# Substitutions in a minibinder against a bacterial kinase inhibitor

The target is a bacterial kinase inhibitor, or possibly one domain of it.

Target sequence: MIITSPGFTHNAMIPSRYTCQGEDINPPLQISDLPLGAKSLVLINDDPDAPGMTWDHWVVYNIAPTEKIEEDSVPGLQGKNSWGRNDYGGPCPPSGTHRYFFKLYALDIRLELKEGVRKKQVEDAMKGHILSEAILIGLYKKTKTAGE

Starting binder sequence: QTLKERILSAKNAREAIAVIKDFIERNKADIERLARAVEKSPKLRKEFEHAIFMFLQTIYANQGAPQEIRDKIFKEAAGALLNWVQETIEDLQ

All structures and effects on binding described here are computed, and none has been tested experimentally.

## T58D and A80E

Should T58D and A80E go into the affinity-maturation round?

No; together they are predicted to undermine binding severely. In the parent, here the starting binder, Thr58 on helix 3 touches target Pro51 and hydrogen-bonds to its backbone, while Ala80 on helix 4 rests against target Pro94. The mutant cannot be placed reliably on the target, perhaps because both new charges face nonpolar proline rings.

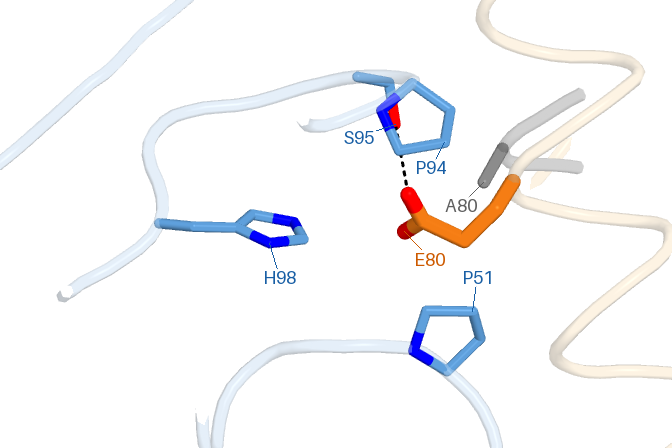
A80E near target Pro51, Pro94 and Ser95, with the old side chain gray, the new one orange and target residues blue. The close-ups each come from a single predicted structure, whose polar contacts are dashed; a bond that most other predictions lack is treated as absent in the text.

## A77S and N83F

Can A77S and N83F be regarded as beneficial for engaging the target?

No, the pair is predicted to be detrimental. On helix 4, binder position 77 only grazes target Pro51 as either residue. Binder Asn83 hydrogen-bonds to target Ser95 and the Pro94 backbone, whereas phenylalanine merely leans on Ser95. Losing those bonds is a plausible cause, though neither substitution is tried alone.

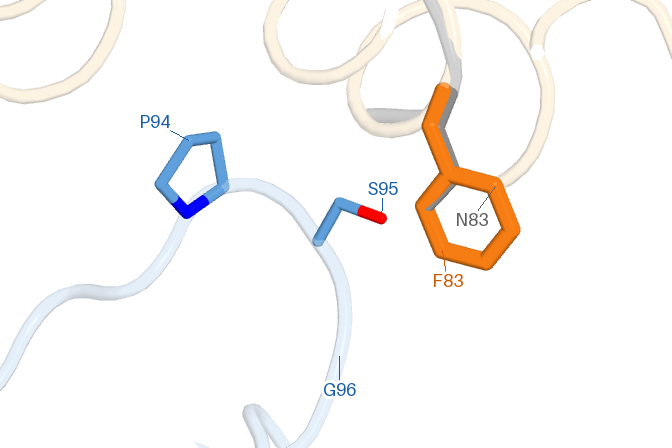
N83F beside target Pro94, Ser95 and Gly96.

## E47D

Does E47D leave binding unchanged?

No, predicted binding drops sharply. Binder Glu47, on helix 3, lies against target Gln21 and hydrogen-bonds to it, while the mutant has no dependable bound arrangement. Aspartate keeps the charge but is one carbon shorter, suggesting that reach matters here.

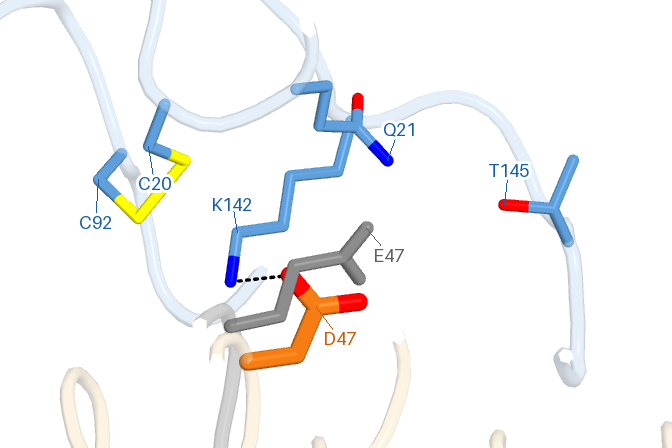
E47D near target Gln21, Cys92 and Lys142.

## D91M

Should D91M go forward for affinity maturation?

No; it seems to weaken modeled binding. Binder Asp91, on helix 4, touches target Lys144 and hydrogen-bonds to the Thr145 backbone. Methionine touches target Lys144 and Ala146 but loses that bond, and binder Leu44 leaves target Thr145. Nonpolar contact appears a poor replacement for the polar link.

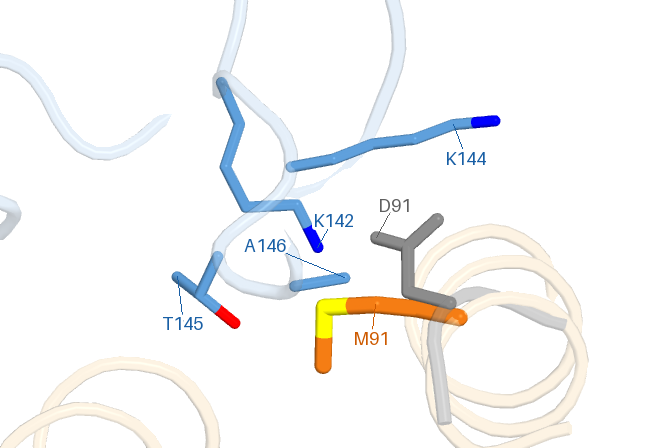
D91M beside target Lys144, Thr145 and Ala146.

## A80E

Is A80E on its own beneficial for engaging the target?

No, it is predicted to be detrimental. The glutamate trades alanine's contact with target Pro94 for one with Pro51 and hydrogen-bonds to target Ser95. Binder Lys4 and Asn83 both lose their bonds to that serine, and Asn83 also releases the target's Pro94 backbone. The long side chain seems to disrupt more than it adds. The setback is milder than with T58D included, which implicates that aspartate too.

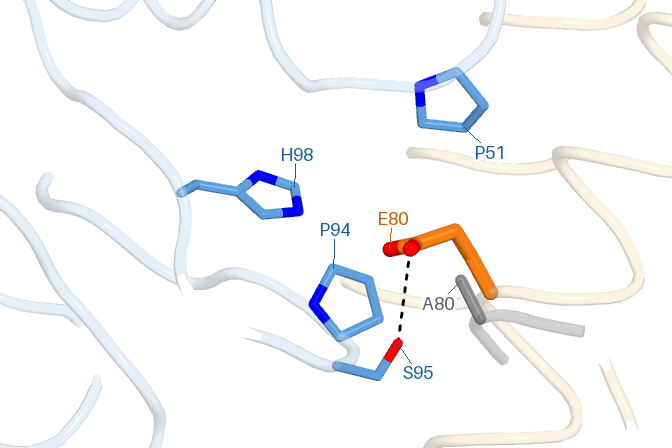
A80E near target Pro51, Pro94, Ser95 and His98.

## K43R and A80D

Do K43R and A80D leave binding unchanged?

No, predicted binding goes up, and this mutant becomes the parent. Binder Arg43, on helix 3, touches target Gln21 as lysine did. Binder Asp80 keeps the contact with target Pro94 and adds Ser95. Being shorter than glutamate, it may fit without displacing the neighboring hydrogen bonds, although the gain cannot be assigned to either substitution.

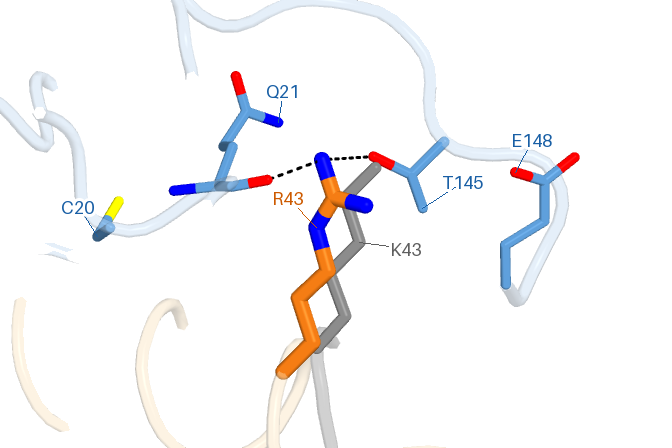
K43R near target Cys20, Gln21 and Thr145.

## E47H

Should E47H go into the affinity-maturation round?

No; it is expected to undermine binding. The histidine spreads across target Cys20, Gln21, Cys92 and Lys142 but lacks glutamate's hydrogen bond to Gln21. Binder Arg43 also slips from target Gln21 to Gly22. Broader contact apparently does not make up for the specific bond.

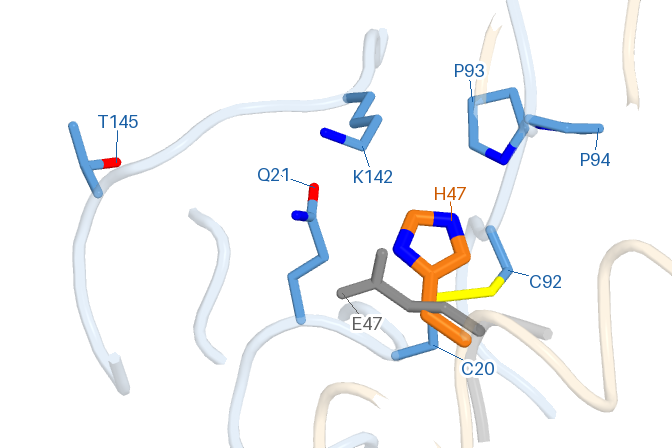
E47H among target Cys20, Gln21, Cys92 and Lys142.

## E47A and D91P

Can E47A and D91P be regarded as beneficial?

No, they are predicted to be highly detrimental, and no reliable complex emerges. Alanine cannot make binder Glu47's hydrogen bond to target Gln21. Proline replaces binder Asp91 beside target Lys144 and may distort helix 4, since it has no backbone NH to donate. Either could be responsible.

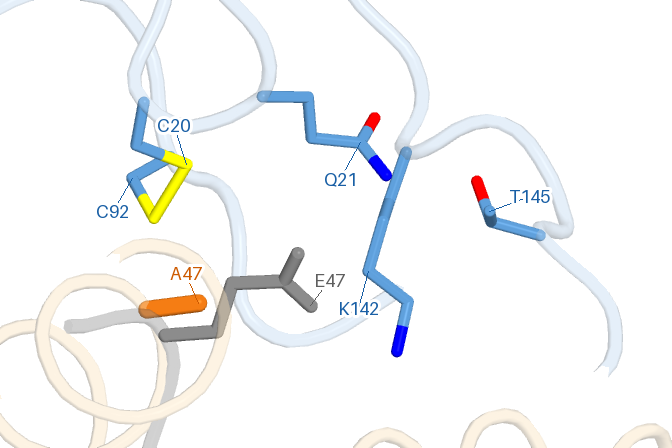
E47A near target Gln21, Cys92 and Lys142.

## R43Y and T58F

Is binding unchanged by R43Y and T58F?

No, modeled binding falls steeply. Binder Tyr43 gives up arginine's contact with target Gln21 and only brushes Gly22. Binder Phe58 covers target Ala50, Pro51, Met53 and Trp55 but cannot hydrogen-bond to the Pro51 backbone. Binder Asn62 also loses its bond to the target's Gly52 backbone, so the bulky ring may be pushing this loop out of position.

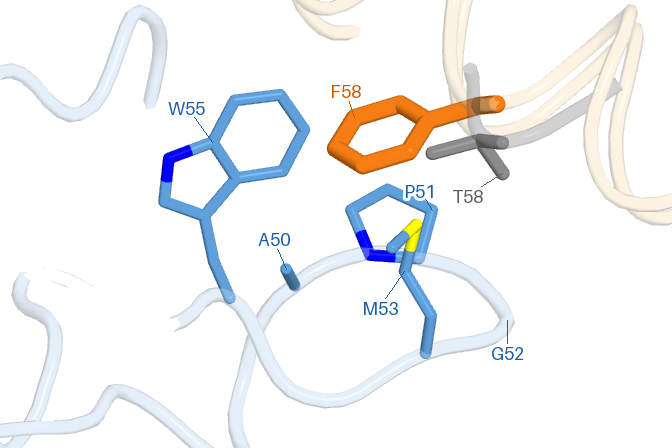
T58F against target Ala50, Pro51, Met53 and Trp55.

## R43Q and N62H

Should R43Q and N62H be included in affinity maturation?

They are optional; predicted binding is about the same, and the parent is kept. Binder Gln43 still touches target Gln21. On helix 3, binder His62 preserves asparagine's hydrogen bond to the target's Gly52 backbone and also rests against that glycine. Binder Thr58 loses its bond to target Pro51, so small gains and losses may cancel.

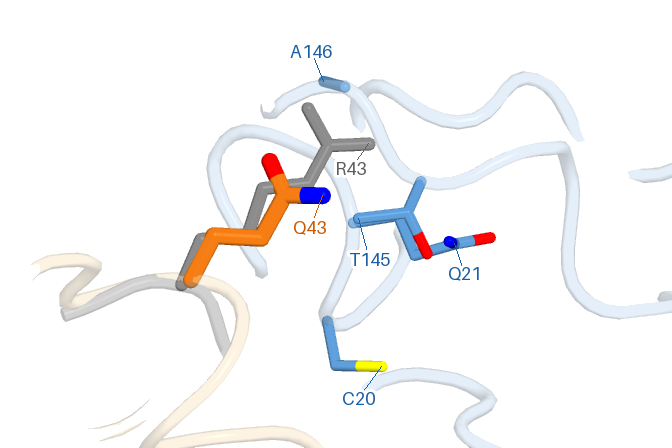
R43Q near target Cys20, Gln21 and Thr145.

## K4N and N83W

Are K4N and N83W beneficial for engaging the target?

No, the predicted harm is large. Binder Lys4 reaches from helix 1 to hydrogen-bond with target Ser95, while the shorter asparagine makes no lasting contact. Tryptophan at binder position 83 touches Ser95 but, like phenylalanine, loses the bonds to it and to the target's Pro94 backbone. Stripping this loop of its polar partners probably explains the drop.

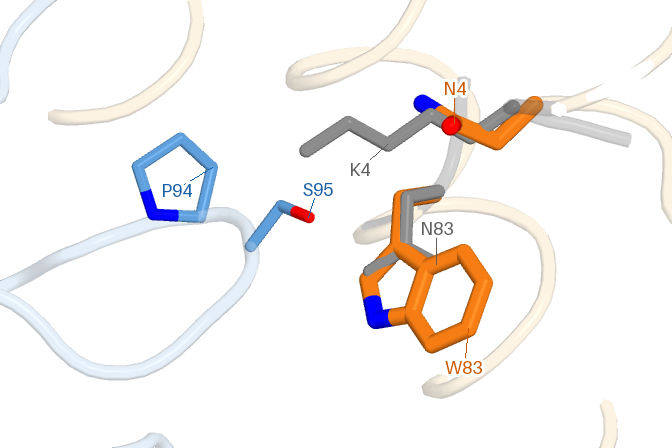
N83W and K4N beside target Pro94 and Ser95.

## W84Y

Does W84Y leave binding unchanged?

No, computed binding goes down sharply. On helix 4, tyrosine touches target Pro94 and Lys142 just as tryptophan does, so its own contacts do not explain the result. Elsewhere, binder Lys4, Arg43 and His50 lose target Ser95, Gln21 and Trp83, respectively. The larger indole may help seat the whole binder.

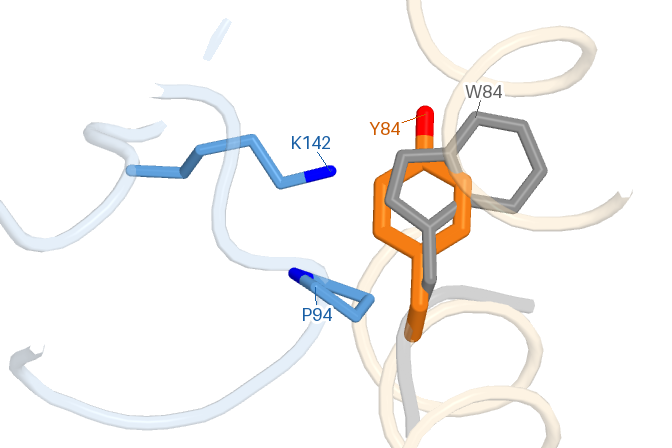
W84Y against target Pro94 and Lys142.

## E47Q and H50Y

Should E47Q and H50Y go into the affinity-maturation round?

No; they seem to reduce predicted binding. Binder Gln47 touches target Gln21 and Cys92 but loses the hydrogen bond to Gln21. On helix 3, binder Tyr50 keeps histidine's contacts with target Trp83 and Cys92, adds Cys20 and hydrogen-bonds to Asp24. The lost Gln21 bond may outweigh these additions, though the tyrosine's own effect is unknown.

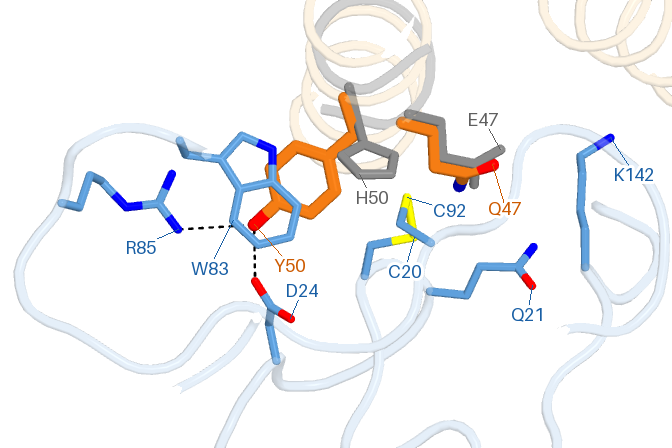
H50Y and E47Q near target Cys20, Gln21, Asp24, Trp83 and Cys92.

## T58S

Can T58S be regarded as beneficial?

Yes, it is predicted to be beneficial, and it joins the parent. Serine keeps threonine's contact with target Pro51 and the hydrogen bond to its backbone. Along helix 3, binder Glu47, His50 and Met54 gain contacts with target Cys92, Trp55 and Pro51, respectively, although binder Lys46 and Ile73 leave target Cys20 and Gly52. Removing a methyl group may let the helix settle closer.

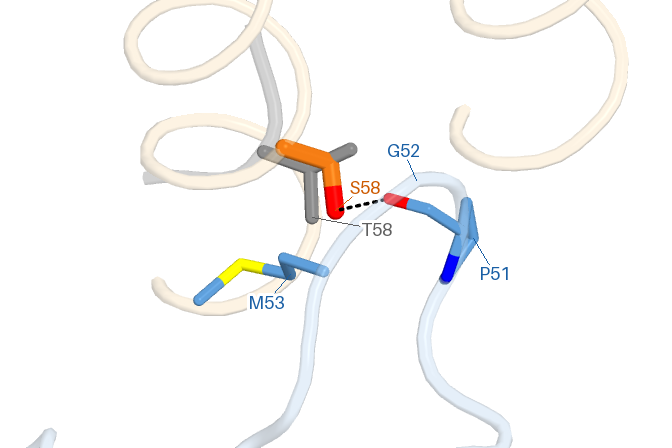
T58S beside target Pro51, Gly52 and Met53.

## M54V and E76Q

Do M54V and E76Q leave binding unchanged?

Yes, predicted binding is roughly unchanged, so the parent stays. Binder Met54 spans target Ala50, Pro51, Trp55 and Pro94, whereas valine reaches only Trp55. On helix 4, binder Gln76 touches target Pro51 as glutamate did. A new hydrogen bond from binder His50 to target Trp83 may offset the reduced nonpolar contact.

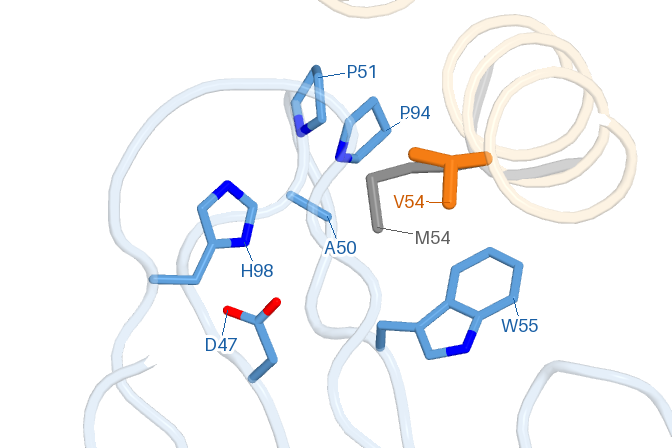
M54V near target Ala50, Pro51, Trp55 and Pro94.

## F53A and L56K

Should F53A and L56K go forward for affinity maturation?

Yes; they are predicted to boost binding, and both enter the parent. Binder Phe53, on helix 3, lies against target Trp55 and Trp83, while alanine only skims Trp55. Binder position 56 has no persistent target contact as leucine or lysine. Binder His50 gains a hydrogen bond to target Trp83, possibly helped by the freed space, but the contacts do not settle which substitution matters.

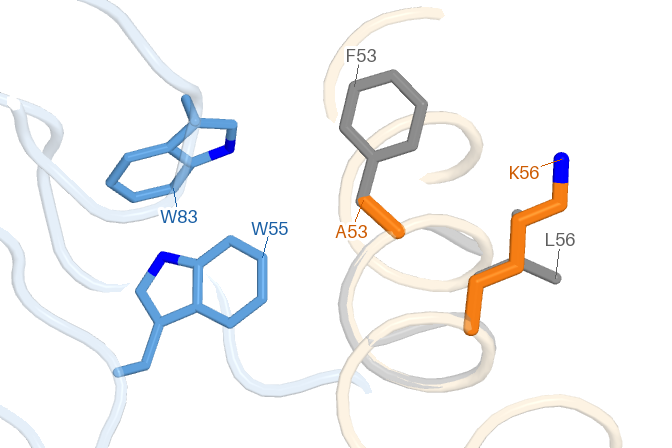
F53A and L56K, shown with target Trp55 and Trp83.

## R43V and S58Q

Can R43V and S58Q be regarded as beneficial for engagement?

No, they are expected to be strongly detrimental. Binder Val43 retains contact with target Gln21. Binder Gln58 touches target Pro51 and Met53 but loses serine's hydrogen bond to the Pro51 backbone, and binder Gln57 loses its bond to the target's Ser82 backbone. Extra bulk at position 58 is the likelier cause, though it is not isolated.

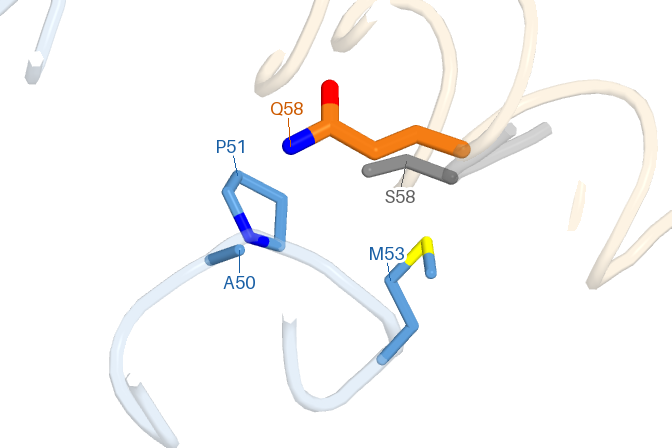
S58Q beside target Ala50, Pro51 and Met53.

## E47D and E76G

Is binding unchanged by E47D and E76G?

No, predicted binding falls greatly, and the parent stands. Binder Asp47 forms a salt bridge with target Lys142 but abandons Gln21 and Cys92. Binder Gly76 retains little of glutamate's contact with target Pro51 and may loosen helix 4. Given the earlier result for E47D alone, the aspartate could account for much of the loss.

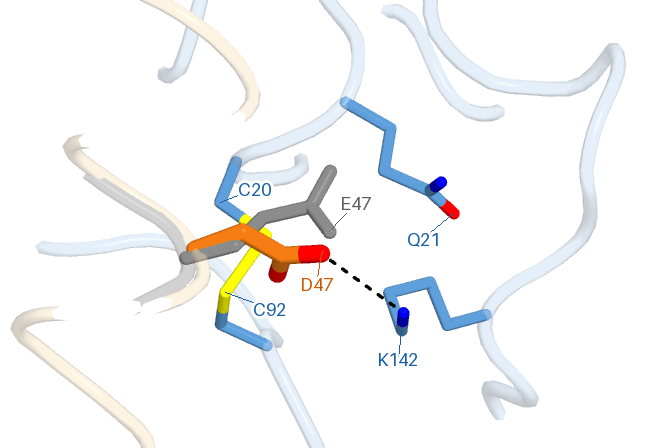
E47D near target Gln21, Cys92 and Lys142.

## What the target wants from a binder

The best design carries K43R, F53A, L56K, T58S and A80D. It is predicted to bind far better than the starting binder, with a confidently modeled interface.

Final binder sequence: QTLKERILSAKNAREAIAVIKDFIERNKADIERLARAVEKSPRLRKEFEHAIAMFKQSIYANQGAPQEIRDKIFKEAAGDLLNWVQETIEDLQ

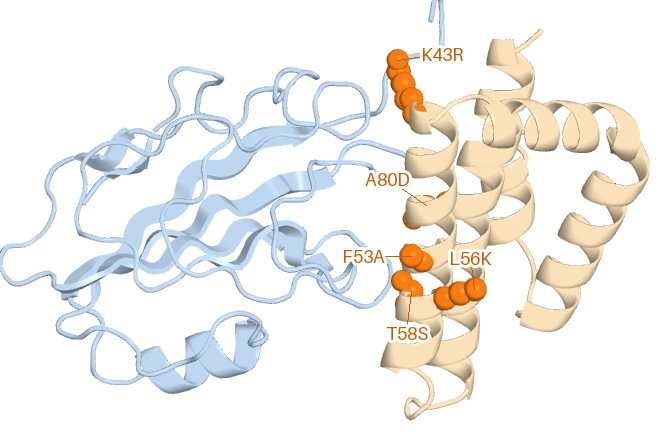
The final complex, with the target pale blue, the binder pale orange and side chains that differ from the start as orange spheres.

On helix 3, the predictions favor glutamate at position 47, hydrogen-bonded to target Gln21, and a small hydroxyl side chain at 58, bonded to the target's Pro51 backbone. Binder His50 and Met54 cover the patch around target Trp55, although valine at 54 is tolerated alongside E76Q. Binder position 53 needs no aromatic ring, at least with lysine at 56.

On helix 4, they favor tryptophan at 84 against target Pro94 and Lys142, and aspartate at 91 by target Lys144 and Thr145. Binder Asn83, together with Lys4 from helix 1, supplies hydrogen bonds to target Ser95, and Asp80 fits beside them in a design that also has Arg43.

The predictions argue against replacing binder Glu47 or Trp84, even conservatively, and against bulk or negative charge at 58, glutamate at 80, aromatic rings at 83, and methionine or proline at 91. Several of these were tried only in pairs. Overall, the models tend to favor well-placed hydrogen bonds over larger side chains that simply touch more of the target.